# Tuning a minibinder against a Hyphomicrobiales phage tail protein

Target, a phage tail protein from Hyphomicrobiales: MRLIPRLLPEVMQAGITPGSVLETLVGIMQSYLAPDEAILADLDRWFDPRRTPEGFLMLLAGWVGLERTLVGDLDSASSRAAPIDPGALRELILRAAVFARDRGTARTLKAMLKIMTGAEAIDIVENPPGDDGLPRPFHMRVELPDAARRHDALVRRTVENWKPAYVTSEIFFRPA

Starting binder: SEKLREFIDQLAFPHENFGVSLEQQIEHYEFAMKLAENAPDGDEEAKRRVRRLYEETRRRAQQ

Here is the predicted structure of the unmutated complex.
Amino acid sequence: MRLIPRLLPEVMQAGITPGSVLETLVGIMQSYLAPDEAILADLDRWFDPRRTPEGFLMLLAGWVGLERTLVGDLDSASSRAAPIDPGALRELILRAAVFARDRGTARTLKAMLKIMTGAEAIDIVENPPGDDGLPRPFHMRVELPDAARRHDALVRRTVENWKPAYVTSEIFFRPA
Amino acid sequence: SEKLREFIDQLAFPHENFGVSLEQQIEHYEFAMKLAENAPDGDEEAKRRVRRLYEETRRRAQQ
């Protein structure tokens, strides 16, 4: 027997939807006794990272813990969102729970940077040699292709926010 | 409901820092108004909150 998984709203069917987005959606829906089909369709569309309007993506991003990465330190007088492709943002939101579970790993950081920049050739070098040739402990170098340089601010915030707290980092964009 | 009112308050978060245009923010408040108008109790507090935010944002967009 085959069941069509699309009989339920997409946000409820996707096991990759972050818990706080689903929790908010369910909390709103609980205020309705018998919602009509139009309300259900609107809720399904707006709370689905694949289908929501671009402006609403930033609210969803905040719910899944991406606000500091995307906007930076809100206490800063010059804080503002770094430009990001809406498709990349949708992907980040969809994978946010997996990334949060594996926060602090080089694999997670690399995956996030690949989504944000569209670049494939990203390397993270742990304990790279210092000026004296010896390994620098608790340090990482993140190497990206030149094409990713246009995303400099976003890359720097992502590395700072998603690296282990005890690790220092440097960012190197390879020459063209 | 409490969750609906909390949702409306979150929409007032400063969208300028997020790159959200005034027109996009108006769209967000139109969505929230539909939710408030169709709530079973007629949640008058939610309606007042979203209407105030909508009118303020629409006024700014016309400037």

All structures and binding effects here are computed predictions, untested by experiment.

## Round 1: F13L/F31I

The binder's Phe13, in a loop, has no steady partner, while Phe31 on helix 2 rests against the target's Asp42, Leu43, Trp46 and Phe47. What does F13L/F31I do to binding?

Result: It sharply weakens predicted binding, and the starting design remains the parent. No reliable pose emerges. Isoleucine may cover the target's aromatic patch poorly, though F13L could also contribute.

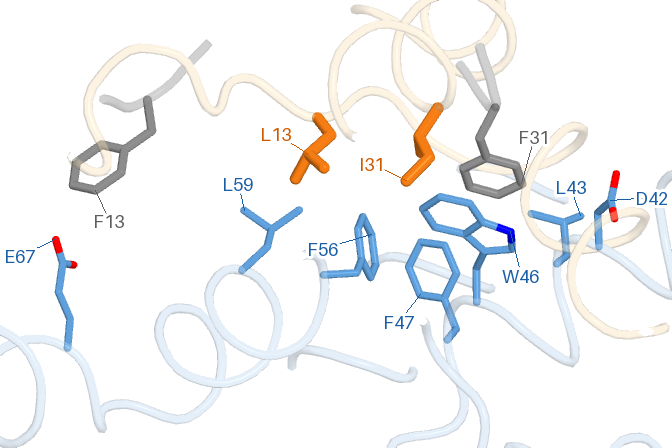
F13L/F31I overlaid on the parent's pose near Leu43, Trp46 and Phe47, with old side chains gray, new ones orange and target residues blue. Each close-up shows one of several predicted models, with close polar atoms joined by dashes; the description keeps to bonds found in a majority of the models.

## Round 2: F18M/H28L

The binder's loop residue Phe18 touches the target's Met58, Glu67 and Val71. His28, on helix 2, meets target Trp46, Gly55 and Phe56, hydrogen-bonding to the Phe56 backbone. What's the effect of F18M/H28L?

Result: Negative, by prediction. Met18 reaches only Met58, and Leu28 touches Phe47 and Phe56 without a hydrogen bond. Nearby contacts reshuffle, with binder Phe7 trading those two rings for target Leu25. Losing either the ring at 18 or the polar group at 28 could explain the drop.

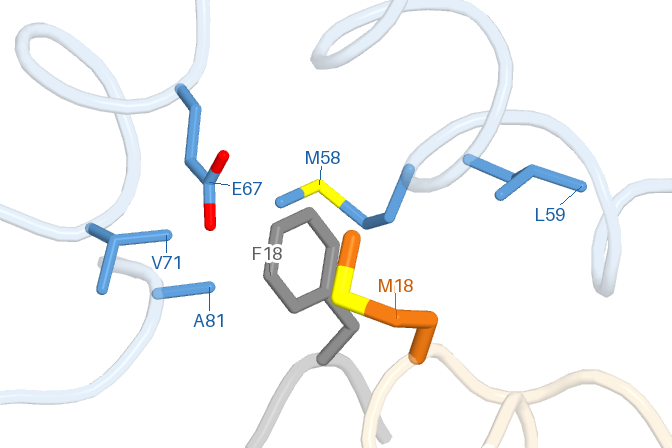
F18M with target Met58, Glu67 and Val71.

## Round 3: E27R/F31R

On binder helix 2, Glu27 lies against the target's Trp46 and Pro53, a turn from Phe31. Is E27R/F31R a stronger or weaker binder than the parent?

Result: Weaker in the model, and it docks differently. Arg31 forms a salt bridge with target Glu67, while Arg27 sits near the like-charged target Arg68. Two positive charges probably suit the original, largely hydrophobic patch poorly.

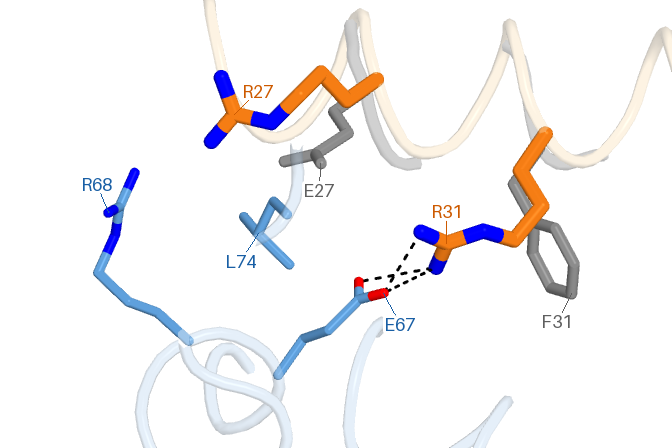
E27R/F31R near target Glu67, Arg68 and Leu74, with the parent overlaid on the variant's pose.

## Round 4: N38Y

Asn38, late in binder helix 2, touches the target's Ile39. How does N38Y compare with the parent?

Result: It probably underperforms by a wide margin. The complex cannot be modeled with confidence, so no contacts explain why, though tyrosine's bulk may be awkward here.

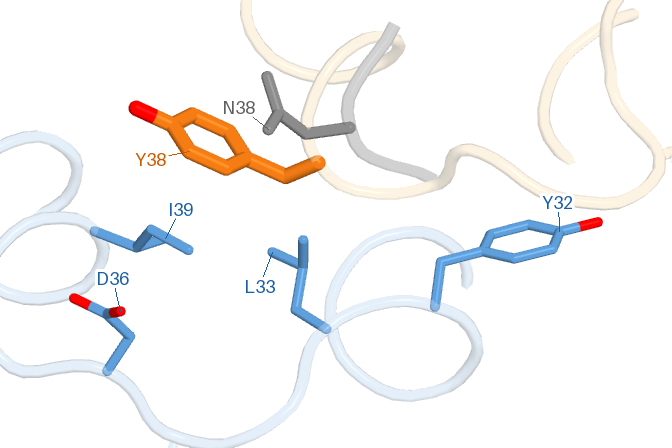
N38Y with target Tyr32, Leu33, Asp36 and Ile39.

## Round 5: H28N

The binder's His28 sits against target Trp46, Gly55 and Phe56 and bonds to the Phe56 backbone. H28N: keep or toss?

Result: Keep; predicted binding improves, making this the new parent. Asn28 still touches Phe56, but leaves Trp46 and hydrogen-bonds to the Gly55 backbone. A compact amide may fit this exposed stretch of backbone better than a ring.

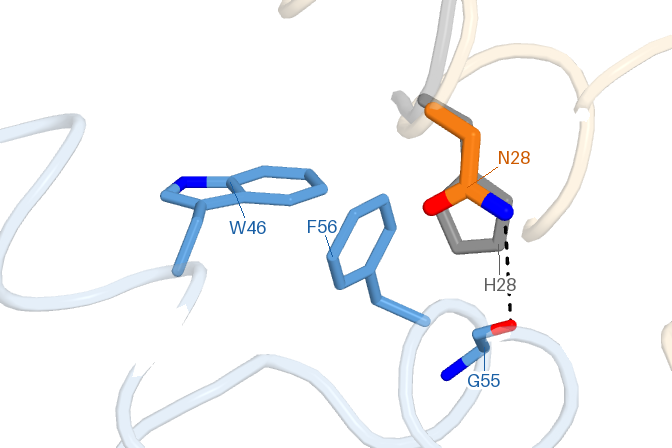
H28N with target Trp46, Gly55 and Phe56.

## Round 6: E6K/Q24F

Glu6 on binder helix 1 makes no lasting contact, and Gln24 on helix 2 leans on the target's Gly55. What does E6K/Q24F do to binding?

Result: It greatly weakens modeled binding, leaving no dependable pose. A phenyl ring may crowd Gly55, but the charge reversal at 6 cannot be ruled out.

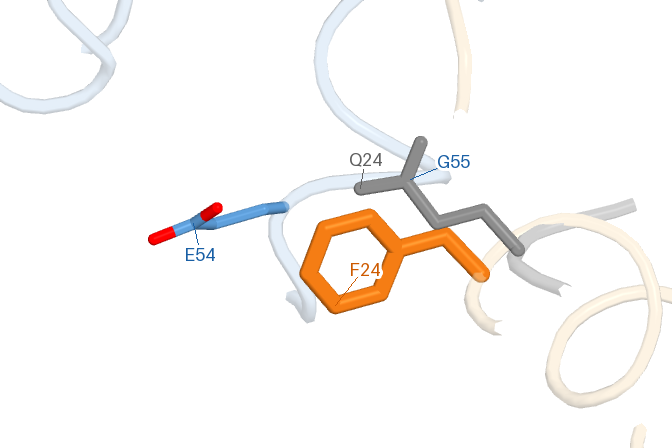
Q24F with target Glu54 and Gly55.

## Round 7: E27M/N38D

The binder's Glu27 touches target Trp46 and Pro53, and Asn38 touches target Ile39. What's the effect of E27M/N38D?

Result: Negative, and strongly so in the prediction. The binder's placement becomes uncertain. Asp38 may be repelled by the target's nearby Asp36, though the loss of Glu27 could matter too.

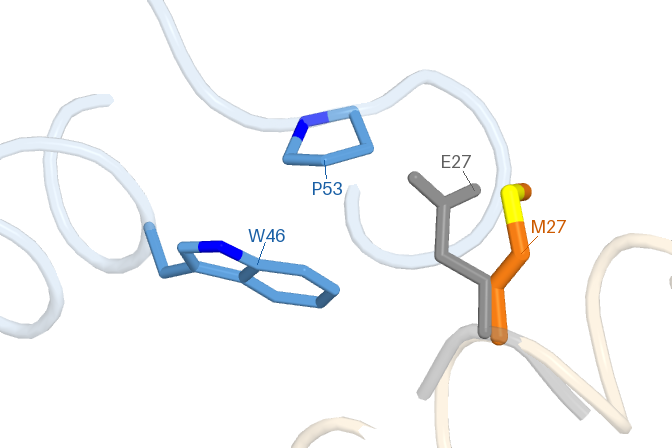
E27M overlaid on the parent's pose beside target Trp46 and Pro53.

## Round 8: Q10L/F31L

Gln10 on binder helix 1 both lies against and hydrogen-bonds to the target's Trp63. Phe31 now contacts target Asp42, Trp46 and Phe47. Is Q10L/F31L stronger or weaker than the parent?

Result: Much weaker, as computed, with no trustworthy pose. Leucine offers neither glutamine's hydrogen bond nor phenylalanine's flat face, and either loss might be responsible.

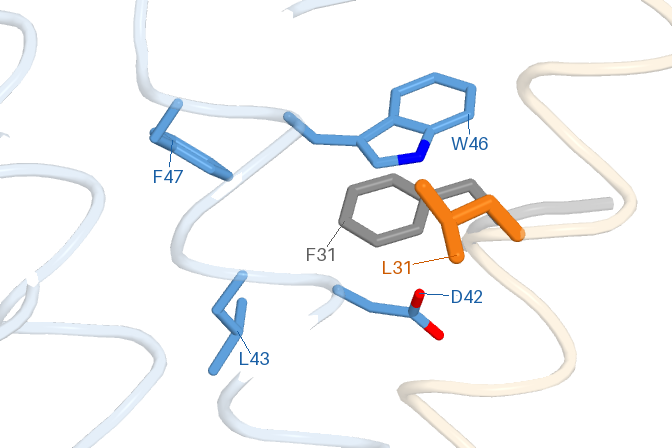
F31L overlaid on the parent's pose near target Asp42, Leu43, Trp46 and Phe47.

## Round 9: L11F

In the parent, Leu11 on helix 1 nestles against the target's Phe56 and Leu59. How does L11F compare?

Result: It probably falls far short of the parent. The model finds no convincing pose, which suggests that a rigid, larger ring does not fit this hydrophobic spot.

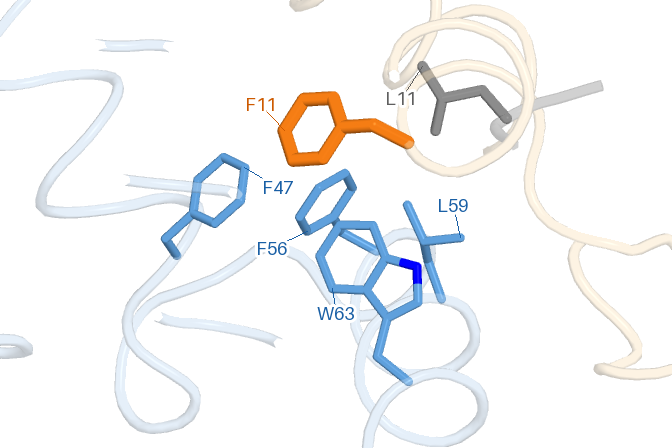
L11F overlaid on the parent's pose among target Phe47, Phe56, Leu59 and Trp63.

## Round 10: L11S

The same binder leucine, next to target Phe56 and Leu59, becomes a small, polar serine. L11S: keep or toss?

Result: Toss; predicted binding worsens greatly. Ser11 makes no consistent contact with the target. Together with L11F, this suggests the site needs both leucine's greasiness and roughly its size.

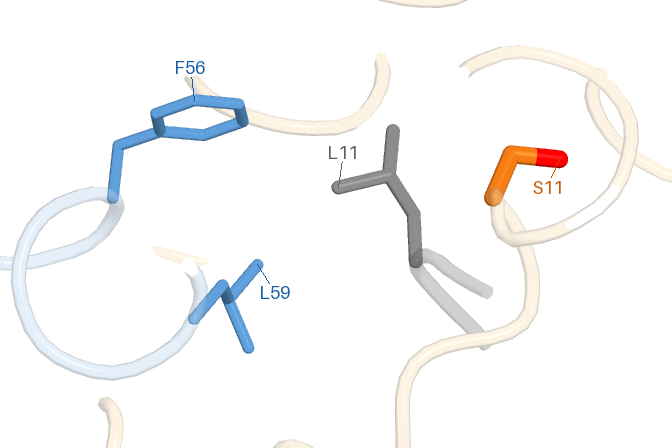
L11S with target Phe56 and Leu59.

## Round 11: Q10L/E27Q

The binder's Gln10 hydrogen-bonds to target Trp63, and Glu27 rests on target Trp46 and Pro53. What does Q10L/E27Q do to binding?

Result: It is predicted to weaken binding severely, and no pose is reliable. Both variants containing Q10L fare badly, casting suspicion on the lost Trp63 bond, but neither isolates it.

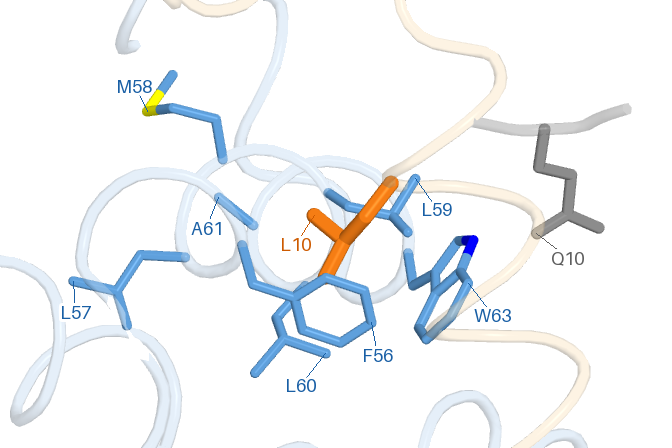
Q10L overlaid on the parent's pose near target Phe56, Leu59 and Trp63.

## Round 12: F18Y/K34R

The binder's Phe18 meets target Met58, Glu67 and Val71. Lys34, on helix 2, touches target Ile39 and forms a salt bridge with Asp42. What's the effect of F18Y/K34R?

Result: Positive, by prediction, and both substitutions join the parent. Tyr18 retains the ring's contacts and adds a hydrogen bond to Glu67. Arg34 preserves the salt bridge but leaves Ile39, and binder Ser1 gains a hydrogen bond to target Ser31. The tyrosine hydroxyl is a plausible source of the gain, though the pair cannot be separated.

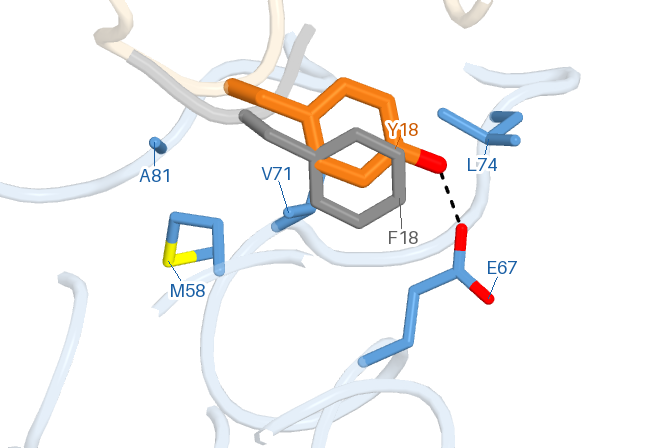
F18Y with target Met58, Glu67 and Val71.

## Round 13: N38Y

In the updated parent, Asn38 still touches the target's Ile39. Is N38Y stronger or weaker in this background?

Result: Weaker, the model says. Tyr38 spreads across target Met29, Leu33, Pro35 and Ile39 and hydrogen-bonds to Asp36, while binder Ser1 loses its bond to target Ser31. Accommodating the ring may shift the binder unfavorably, but the contacts alone do not explain the decline.

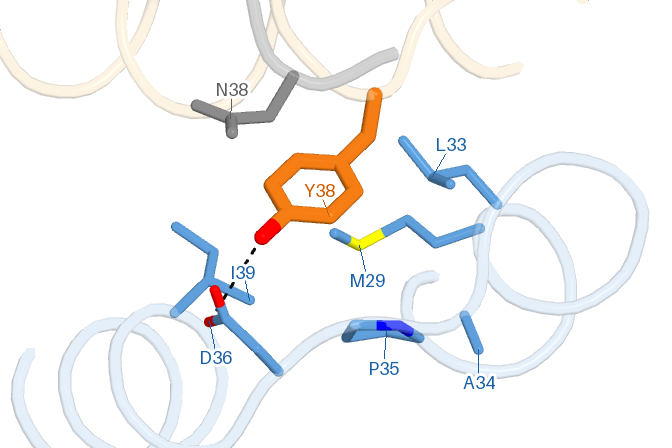
N38Y near target Met29, Leu33, Pro35, Asp36 and Ile39, with the parent overlaid on the variant's pose.

## Round 14: E2R/N17R

The binder's Glu2, on helix 1, has no regular partner. Asn17, in the loop, makes a backbone-to-backbone hydrogen bond with the target's Ala81. How does E2R/N17R compare with the parent?

Result: It probably outperforms the parent, and takes its place. Arg17 holds the Ala81 bond, lies along target Leu74 and Arg80, and hydrogen-bonds to Ser79 and the backbones of Leu74 and Ser76. Binder Phe7 and Phe13 also pick up target Phe47 and Leu59, respectively. Arginine's reach and many donors seem well suited to this target loop. Arg2 finds no steady partner, although its charge could still contribute.

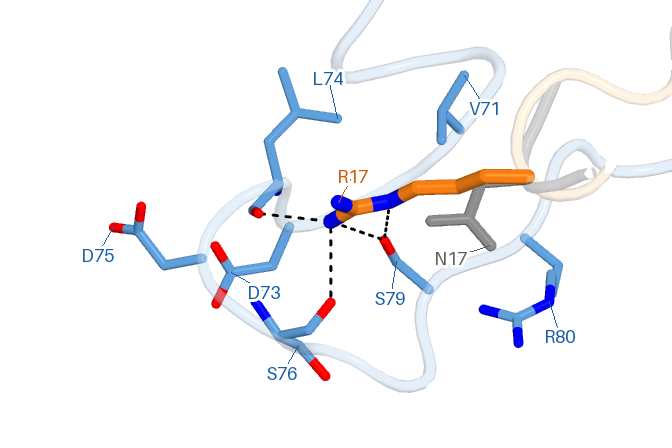
N17R with target Leu74, Ser76, Ser79 and Arg80.

## Round 15: L35P/N38R

Leu35 on binder helix 2 touches the target's Ile39 and Leu43, and its backbone hydrogen-bonds to target Tyr32. Asn38 also touches Ile39. L35P/N38R: keep or toss?

Result: Toss; computed binding is far worse, with no settled pose. Proline probably distorts the helix, and Arg38 may add to the trouble.

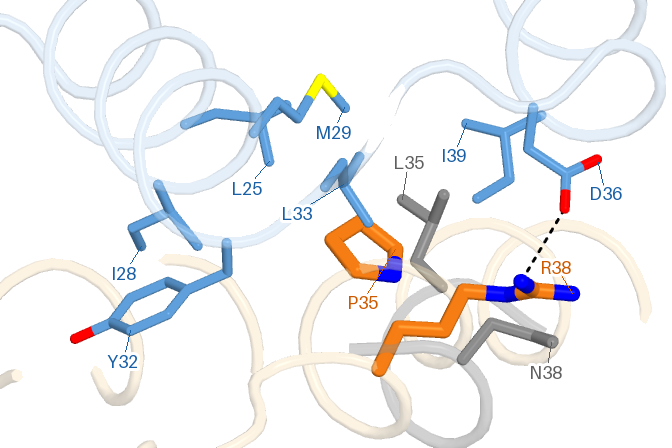
L35P/N38R with target Tyr32, Leu33, Asp36 and Ile39.

## Round 16: V20S/E27W

The binder's loop residue Val20 touches target Met58, and Glu27 lies against target Trp46 and Pro53. What does V20S/E27W do to binding?

Result: It drastically weakens predicted binding, and the pose is again uncertain. Serine may give up a useful hydrophobic contact, or tryptophan may be too bulky beside Trp46.

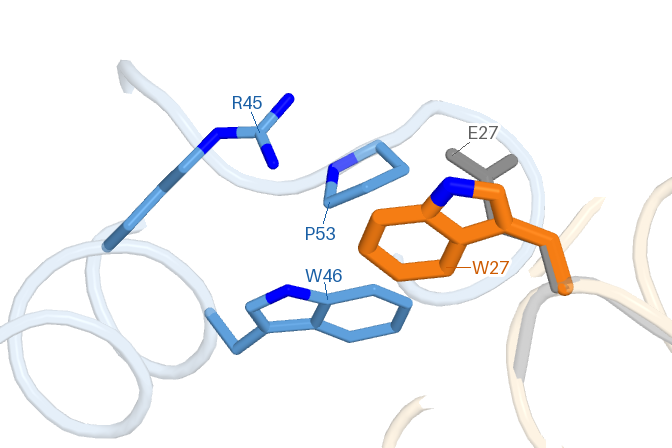
E27W overlaid on the parent's pose near target Arg45, Trp46 and Pro53.

## The final design

The best design, from round 14, carries E2R/N17R/F18Y/H28N/K34R. It is predicted to bind far better than the starting binder, with a confidently modeled interface.

Final sequence: SRKLREFIDQLAFPHERYGVSLEQQIENYEFAMRLAENAPDGDEEAKRRVRRLYEETRRRAQQ

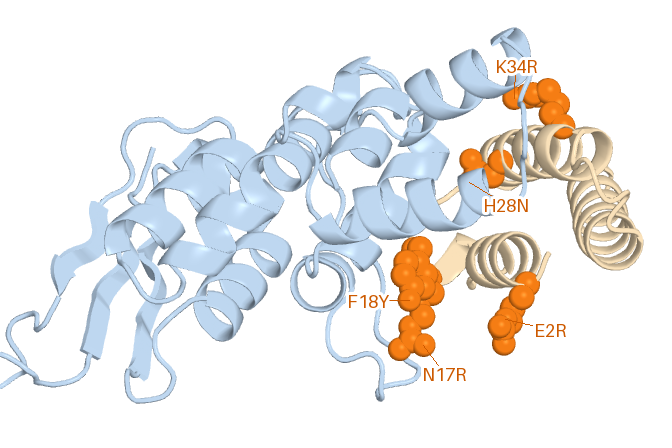
The final complex, with the target pale blue, the binder pale orange and side chains that differ from the start as orange spheres.

## What this target wants

The predictions favor a hydrophobic center, with binder Phe7, Leu11, Phe31 and Leu35 covering the target's Ile28, Leu43, Trp46, Phe47, Phe56, Leu59 and Trp63. At position 11, leucine beats both a larger ring and a small polar group. Every variant replacing Phe31 fares worse, though each carries a second substitution.

Around that center, the models favor well-placed polar groups on the binder: Gln10 for target Trp63, Asn28 for the Gly55 backbone, Tyr18 for Glu67, a positive charge at 34 for Asp42, and Arg17 for the loop from Leu74 to Ala81. Of these, only Asn28 shows its benefit as a single substitution.

They disfavor tyrosine at binder position 38, despite the extra contacts it can make. On the less direct evidence of paired substitutions, they also advise against replacing Glu27, putting a ring at 24, shrinking Val20 to serine or placing proline within helix 2.